Side-chain preferences of a nanobody against a UspA domain protein

An isoleucine on an exposed strand of the target, a UspA domain protein, offers a binder two holds: a nonpolar side chain and a backbone free to form hydrogen bonds. All structures and binding effects described here are inferred by computation, and none has been measured.

Target sequence: MQNILVGYDGSPSARHAVTFAVDLARRFDARLHVLVVARAPDWGAIELERREMVDYELRHANEVLDEVKARLASSNEYPAFDLVIGQPAKEIVLYAEQHDIDHLVVGHRGHTPFDRWLIGSVARQVLAYAPCAVTIVRDPSTMKKRQAKSGQHAADERPLV

Starting nanobody: QVQLQESGGGLVQAGGSLRLSCAASGGFPGLLTLAWFRQAPGKAREFAAGINLLDDSTDYEDSVKGRFTISRDNAKNTMYLQMNSLKPEDTAVYYCAATNSYSDSSPREPNFYKYWGKGTQVTVSS

Co-folded model of the target and the binder:
């Protein structure tokens, strides 16, 4: 295992995916790649509206990238940090092909809640098309919240991150 | 699909100036990194200057620092390379390059770029 990719969108499951990928890279002495995808609209909009929409998504994606760069700044092996415009799963798979990625790590879902039996669309598409082994990382607080709900109704407040 | 077209090349005496233009059509504004590469006769295509479209940060190969300036005009979908104090060793075909990606580690590699112009000849006579 020489090249590990983690897709990152700032979601809770993606934050855990990064933690997992960092530990995996350290244990295998592998290069870590962190990829943030700025979602581009498909098309139909006029050029000016397209530019404004892409600029908005790029600013958000750059903030996400800056956050993860700061969190990993003191790593012994500095990751490759990349940002790309496009459709998340497609760009993740393309990046994996282009950089000889032999292990891919993604969160089990993005920012939307869902049942423990379902995985998000990005994770599903990555599993279908990835050129390498894939690890899907769950947010452990989702598991704890589900266990609490099955036993008793929980308050609206999340306990911690 | 993005298409790139260079213009502004030509013959100039040493010490002179030229301004290259690169117009981008199609797919724009899906571009994030723009660059100029150059290829002298018998040599590999090499990075000269680049610009990141997020924050306009620039990168220059050491031999052109202080003489070349990369810039862009988003309204015209055009990138520029202002070349001052030209030397005979600047003689090359200059290529405009673009991609939908940003990288911390590899922005000078030709393989990083998805789209390429056909090139424009710059000749600097002594």
């Amino acid at each position: 295992m020489q090249n590990i990719l983690v897709g990152y969108d700032g979601s809770p499951s993606a934050r855990h995916a990064v933690t997992f990928a960092v530990d995996l890279a350290r244990r295998f002495d592998a290069r870590l790649h962190v990829l943030v995808v700025a979602r581009a609209p498909d098309w139909g909009a006029i050029e000016l509206e397209r530019r404004e929409m892409v600029d908005y998504e790029l600013r958000h994606a750059n903030e996400v990238l800056d956050e993860v760069k700061a969190r990993l700044a003191s790593s012994n092996e500095y990751p490759a940090f990349d940002l790309v415009i496009g459709q998340p799963a497609k760009e993740i798979v393309l990046y994996a092909e282009q950089h000889d990625i032999d292990h891919l790590v993604v969160g089990h879902r993005g920012h939307t809640p869902f049942d423990r039996w379902l995985i998000g669309s990005v994770a599903r598409q990555v599993l279908a098309y990835a050129p390498c082994a894939v690890t899907i990382v769950r947010d452990p607080s989702t598991m704890k919240k589900r266990q609490a709900k099955s036993g008793q109704h929980a308050a609206d407040e999340r306990p911690l991150v | 699909q993005v298409q790139l077209q260079e213009s502004g090349g030509g013959l100039v005496q040493a010490g002179g100036s030229l301004r290259l233009s690169c117009a981008a059509s199609g797919g724009f504004p899906g571009l994030l990194t723009l660059a100029w590469f150059r290829q002298a006769p018998g040599k590999a295509r090499e990075f000269a200057a680049g610009i990141n479209l997020l924050d306009d940060s620039t990168d220059y190969e050491d031999s052109v620092k202080g003489r070349f300036t990369i810039s862009r005009d988003n309204a015209k979908n055009t990138m520029y390379l202002q070349m001052n104090s030209l030397k005979p060793e600047d003689t090359a075909v200059y290529y405009c390059a673009a991609t939908n990606s940003y990288s911390d580690s590899s922005p000078r590699e030709p393989n990083f770029y998805k789209y390429w112009g056909k090139g424009t000849q710059v000749t600097v006579s002594s």

Numbering is sequential along each chain, not by an antibody scheme. The isoleucine is target Ile85. The nanobody's CDR3 loop runs along its strand, with binder Asn100, Tyr102 and Asp104 pairing backbone to backbone with target Ile85, Leu83 and Phe81. CDR1 and CDR2 lie against the neighbouring helix, which bears target Arg51, Val54, Leu58 and Asn62. Every mutation is in the binder, and each mutant is built on the best design so far and compared with it.

1. In CDR1, phenylalanine 28 goes to threonine and proline 29 to phenylalanine. Phe28 only grazes the target, while Pro29 rests on target Arg51 and Val54. Predicted binding is essentially unchanged, and the starting design stays. Thr28 makes no lasting contact, while Phe29 lies against target Glu47, Arg50 and Arg51, apparently exchanging one helix contact for a comparable one.

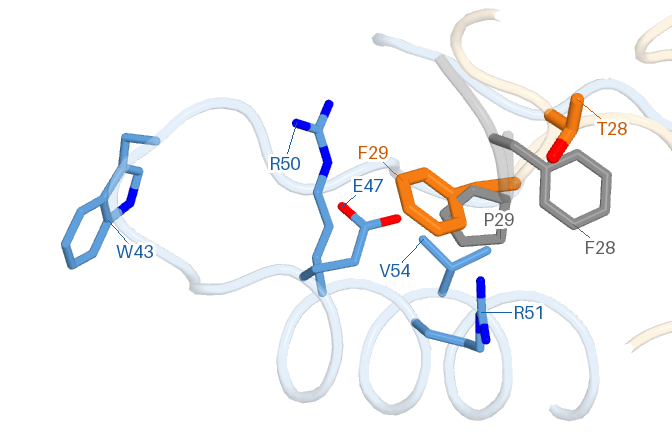
Phenylalanine 28 to threonine and proline 29 to phenylalanine, with old side chains gray, new ones orange and target residues, including Glu47, Arg50 and Arg51, blue. Dashes in these pictures mark polar contacts in a single prediction; the text counts only contacts that most of the models share.

2. Glycine 30 to tyrosine alters a CDR1 residue that just brushes target Ile85. Predicted binding is improved, and the mutation is kept. The ring packs against target Ala40, Val54 and Ile85, probably covering nonpolar surface that glycine leaves open. Elsewhere, binder Ser105 meets target Ala80, and binder Leu32 leaves target Leu83.

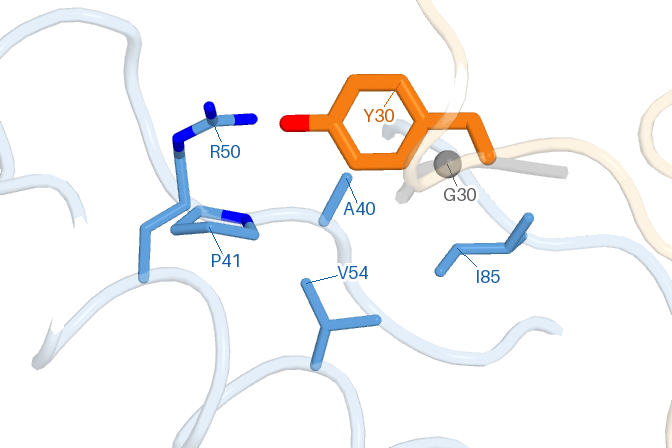
Glycine 30 to tyrosine, with target Ala40, Val54 and Ile85.

3. Tyrosine 30 to leucine is paired with asparagine 100 to glutamate in CDR3. Tyr30 covers the nonpolar patch, and Asn100 hydrogen-bonds to the backbone of target Ile85. Predicted affinity is much lower. No reliable pose emerges, so contacts cannot explain the loss or assign it to either mutation.

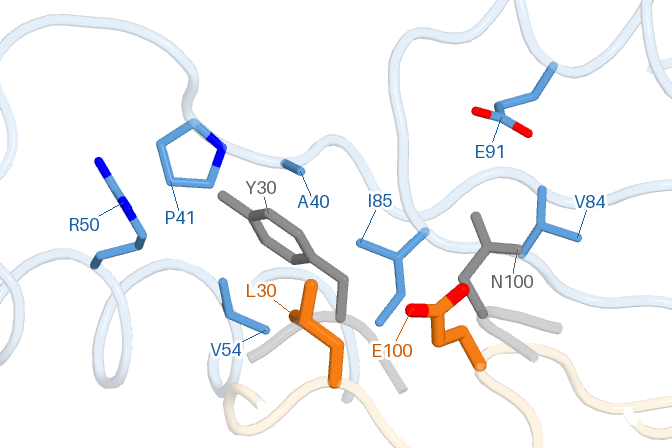
Tyrosine 30 to leucine and asparagine 100 to glutamate, with target Val54, Ile85 and Glu91.

4. Leucine 32 to phenylalanine in CDR1 accompanies lysine 114 to glycine in CDR3. Leu32 sits against target Leu58, Val84 and Ile85, and Lys114 forms a salt bridge with target Glu91. The mutant underperforms badly in silico and cannot be placed with confidence. Crowding by the ring, loss of the charge pair, or both could be responsible.

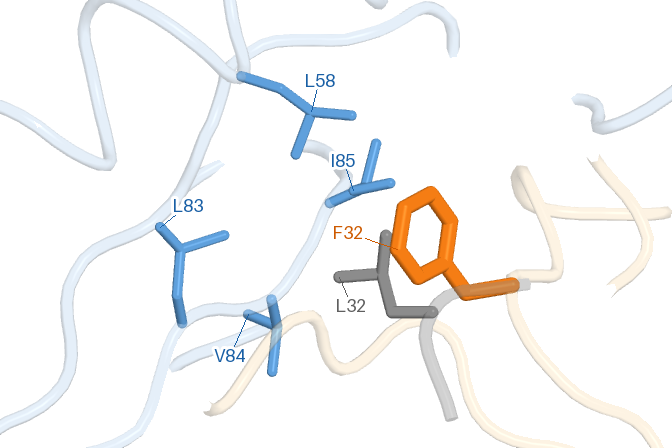
Leucine 32 to phenylalanine, with target Leu58, Val84 and Ile85.

5. Asparagine 52 goes to serine in CDR2, and serine 101 to arginine in CDR3. Asn52 has no stable partner, while Ser101 touches target Val84. The pair is predicted to strengthen binding, and both are carried forward. Arg101 keeps the Val84 contact, forms a salt bridge with target Asp82, packs against Tyr95 and His99, and hydrogen-bonds to Gln98 and His99. Ser52 stays off the interface, so arginine's reach is the likelier cause, though it is not tested alone.

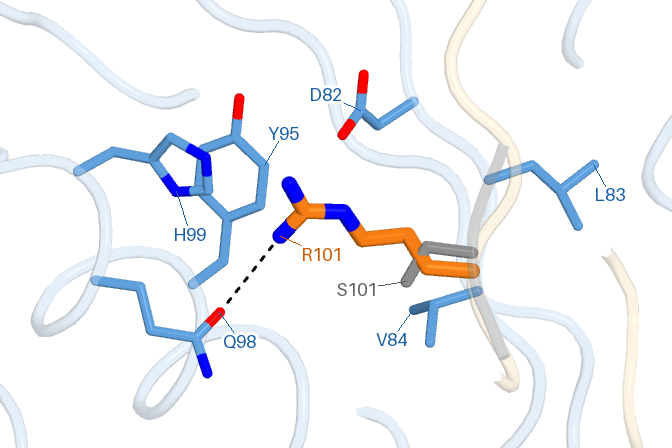
Serine 101 to arginine, with target Asp82, Val84, Tyr95, Gln98 and His99.

6. Serine 106 to glutamate changes a CDR3 residue with no persistent contact. Predicted affinity is about the same, and serine stays. Glu106 touches and hydrogen-bonds to target His99 but approaches the negative target Asp82, so attraction and repulsion may cancel.

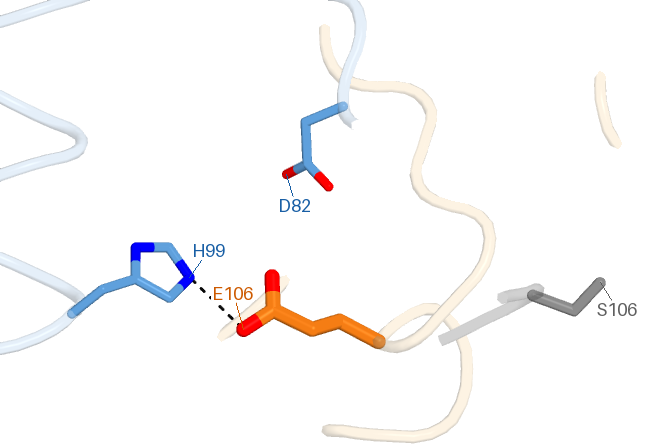
Serine 106 to glutamate near target Asp82 and His99, with the old binder laid onto the new pose.

7. Leucine 32 to tyrosine replaces a side chain now nestled against target Leu58, Leu83 and Ile85. Predicted binding is sharply reduced, and the model finds no convincing pose. This lone mutation suggests that the aliphatic patch fits leucine much better than a long ring with a polar tip.

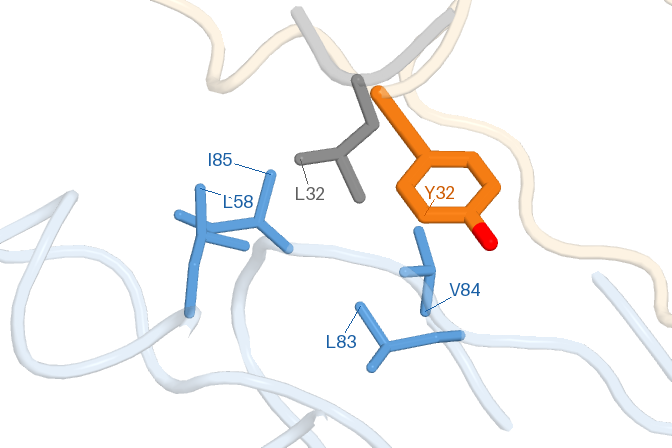
Leucine 32 to tyrosine, laid onto the earlier pose, with target Leu58, Leu83 and Ile85.

8. Asparagine 100 to serine comes with arginine 101 to lysine. Asn100 bonds to the target's Ile85 backbone, and Arg101 spans target Asp82, Val84, Tyr95, Gln98 and His99. Predicted affinity is lower. In a shifted pose, Ser100 only skims target Val84 and Ile85, and Lys101 retains just Val84. Losing polar contacts at both positions plausibly explains the decline.

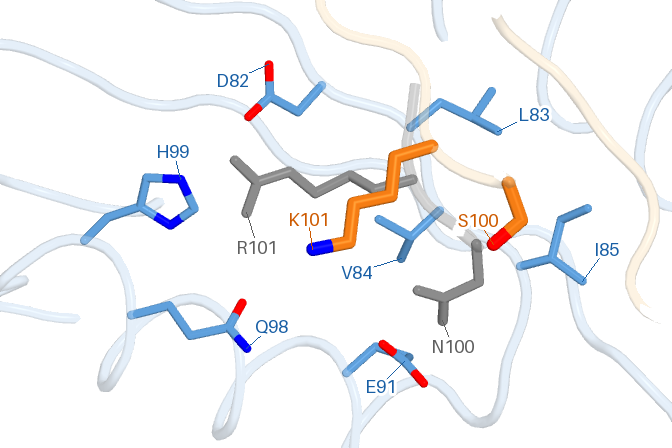
Asparagine 100 to serine and arginine 101 to lysine, with target Asp82, Val84 and Ile85.

9. Asparagine 100 goes to arginine and tyrosine 102 to alanine. Both old residues pair with the target strand, and the Tyr102 ring lies on target Leu65 and Leu83. The combination is predicted to weaken binding greatly. The backbone bonds survive and Arg100 gains a salt bridge to target Glu91, but Ala102 loses the packing against both leucines. The missing ring is the likelier cause, although the two effects are not separated.

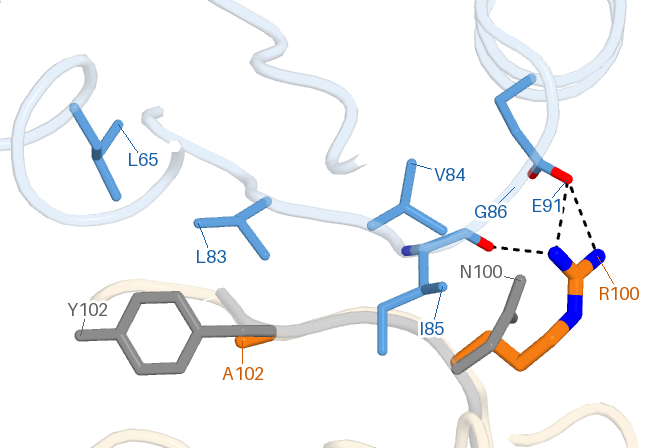
Asparagine 100 to arginine and tyrosine 102 to alanine, with target Leu65, Leu83 and Glu91.

10. Tyrosine 30 to phenylalanine joins arginine 101 to lysine. Tyr30 currently touches target Arg50, Val54 and Ile85, while Arg101 holds its network around target Asp82. Predicted binding is effectively unchanged, and neither is kept. Phe30 covers target Ala40, Val54 and Ile85. Lys101 lacks the salt bridge but still reaches target Val84, Tyr95, Gln98 and His99. The tyrosine hydroxyl and that salt bridge both seem dispensable here.

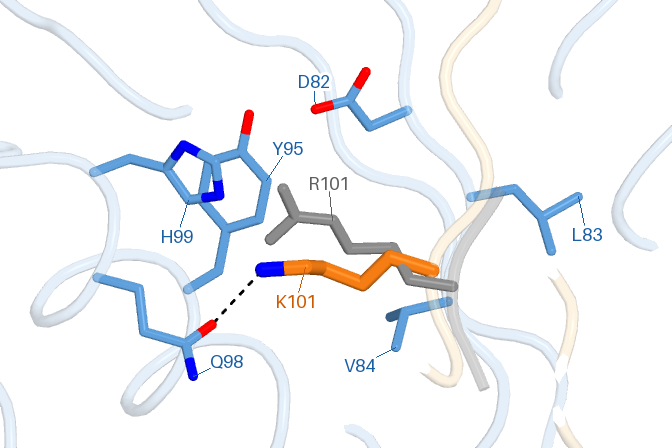
Arginine 101 to lysine, with target Asp82, Tyr95, Gln98 and His99.

11. Leucine 32 to proline alters the contact with target Leu58, Leu83 and Ile85. Predicted affinity is far lower. Pro32 reaches only Ile85, the nanobody shifts, and binder Arg101 loses target Tyr95, Gln98 and His99. Proline is probably too short to span the patch and may also distort the loop.

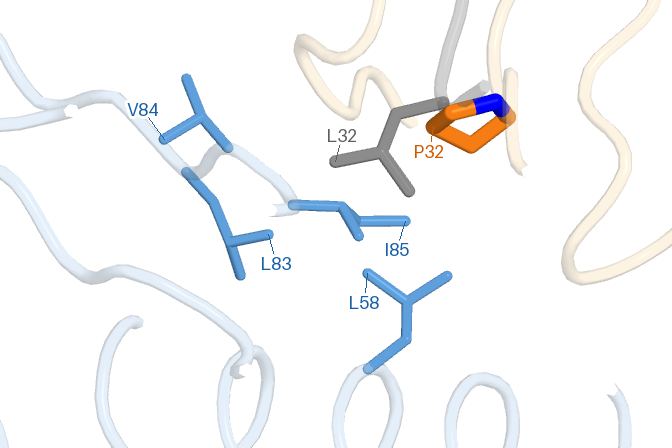
Leucine 32 to proline, with target Leu58, Leu83 and Ile85.

12. Asparagine 100 to aspartate is combined with arginine 101 to leucine. The old residues bond to target Ile85 and to target Asp82, Gln98 and His99, respectively. Predicted binding is greatly reduced, with no dependable pose to inspect. Leucine cannot make arginine's polar contacts, which may contribute, but neither mutation can be singled out.

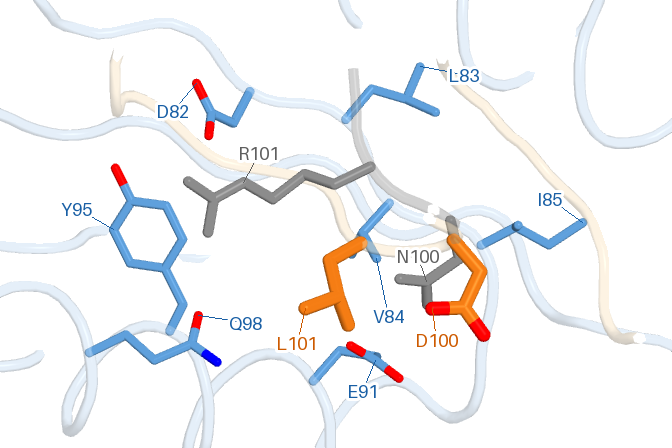
Asparagine 100 to aspartate and arginine 101 to leucine, laid onto the earlier pose, with target Asp82, Ile85 and Gln98.

13. Phenylalanine 28 to isoleucine changes a CDR1 residue with no consistent hold on the target. The mutant performs about equally in silico and is not kept. Ile28 leans on target Arg50, a peripheral contact that seems to add little.

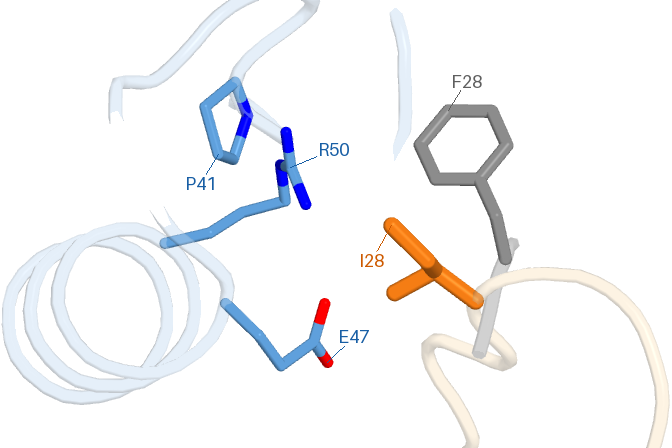
Phenylalanine 28 to isoleucine, with target Pro41, Glu47 and Arg50.

14. Leucine 32 goes to tryptophan and, in CDR2, leucine 54 to asparagine. The first touches target Leu58, Leu83 and Ile85, the second target Asn62. Predicted affinity is much lower, and the pose is uncertain. Tryptophan may be too bulky, in keeping with the other rings tried there, though the CDR2 mutation could also matter.

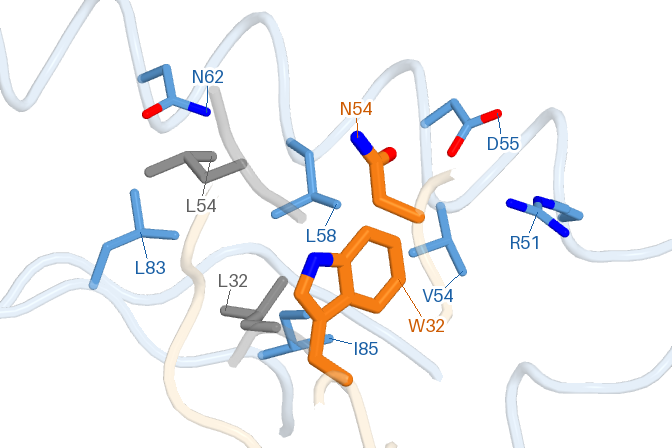
Leucine 32 to tryptophan and leucine 54 to asparagine, with target Leu58, Asn62 and Ile85.

15. Tyrosine 30 to leucine accompanies aspartate 104 to asparagine in CDR3. Tyr30 rests on target Arg50, Val54 and Ile85. Asp104 pairs with target Phe81, forms a salt bridge with Lys69 and hydrogen-bonds to Tyr78. The mutant underperforms in silico. Leu30 keeps Val54 and Ile85, while Asn104 adds a bond to the Phe81 backbone but loses Lys69 and Tyr78. Binder Arg101 also loosens its hold, so the cost may be spread over several positions.

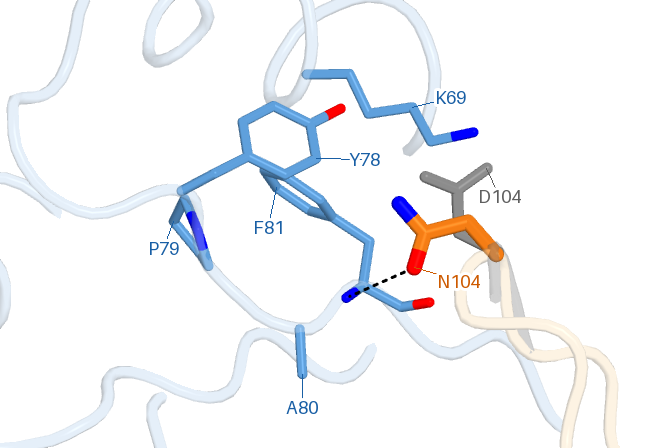
Aspartate 104 to asparagine, with target Lys69, Tyr78 and Phe81.

16. Asparagine 100 to aspartate comes with aspartate 104 to threonine. Asn100 bonds to target Ile85, and Asp104 to target Lys69, Tyr78 and Phe81. Predicted binding is improved, and both are kept. The pose shifts: Asp100 hardly reaches Ile85, while Thr104 holds only Phe81, adding a bond to its backbone. Binder Tyr30 gains target Leu58 and binder Tyr102 bonds to target Lys69, but binder Arg101 loses its salt bridge. The new seating may be more favorable overall, though these mixed changes do not clearly explain the gain.

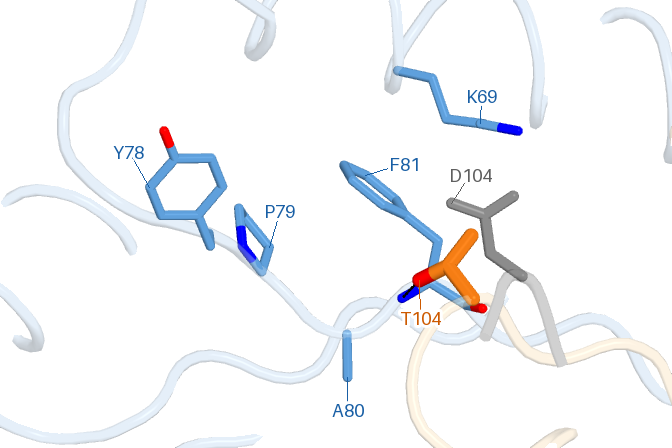
Aspartate 104 to threonine, with target Lys69, Tyr78 and Phe81.

17. Leucine 32 to glutamine replaces a side chain now lying on target Leu58 and Ile85. The mutation is predicted to weaken binding severely, and no trustworthy pose results. Glutamine is close to leucine in size but polar, suggesting that the patch needs nonpolar character as well as fit.

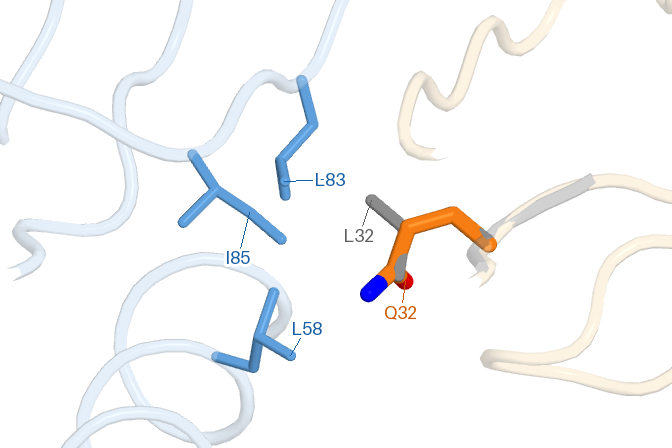
Leucine 32 to glutamine, laid onto the earlier pose, with target Leu58, Leu83 and Ile85.

The best design overall is mutant 16, with a confidently modelled interface and predicted binding much improved over the start. It carries glycine 30 to tyrosine, asparagine 52 to serine, asparagine 100 to aspartate, serine 101 to arginine and aspartate 104 to threonine.

Final sequence: QVQLQESGGGLVQAGGSLRLSCAASGGFPYLLTLAWFRQAPGKAREFAAGISLLDDSTDYEDSVKGRFTISRDNAKNTMYLQMNSLKPEDTAVYYCAATDRYSTSSPREPNFYKYWGKGTQVTVSS

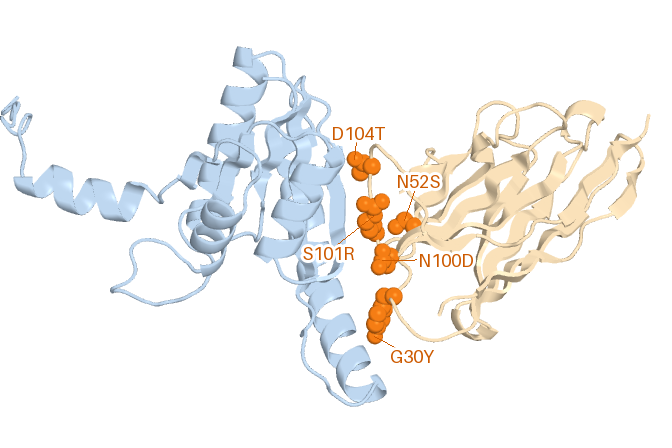
The final complex, with the target pale blue, the binder pale orange and side chains that differ from the start as orange spheres.

The predictions favor a binder that pairs with the target's exposed strand and covers the nonpolar surface between strand and helix. In CDR1, they favor leucine at position 32, against target Leu58 and Ile85, and an aromatic ring at 30, over target Val54 and Ile85. In the final model, Tyr30 also hydrogen-bonds to target Asp55 and the Arg51 backbone.

In CDR3, they favor tyrosine at 102, over target Leu65 and Leu83, and a long, positive side chain at 101, although Arg101 ends up holding only target Val84. Backbone pairing with target Leu83 and Phe81 is present in both the starting and final designs. Aspartate at 100 and threonine at 104 are favored as a pair, since the same aspartate fares poorly beside leucine at 101.

The mutations tried at binder positions 28, 29 and 106 make little predicted difference. The clearest thing to avoid is an aromatic, polar or proline residue at 32. On the weaker evidence of paired mutations, the predictions also discourage leucine at 30 or 101 and removal of the ring at 102.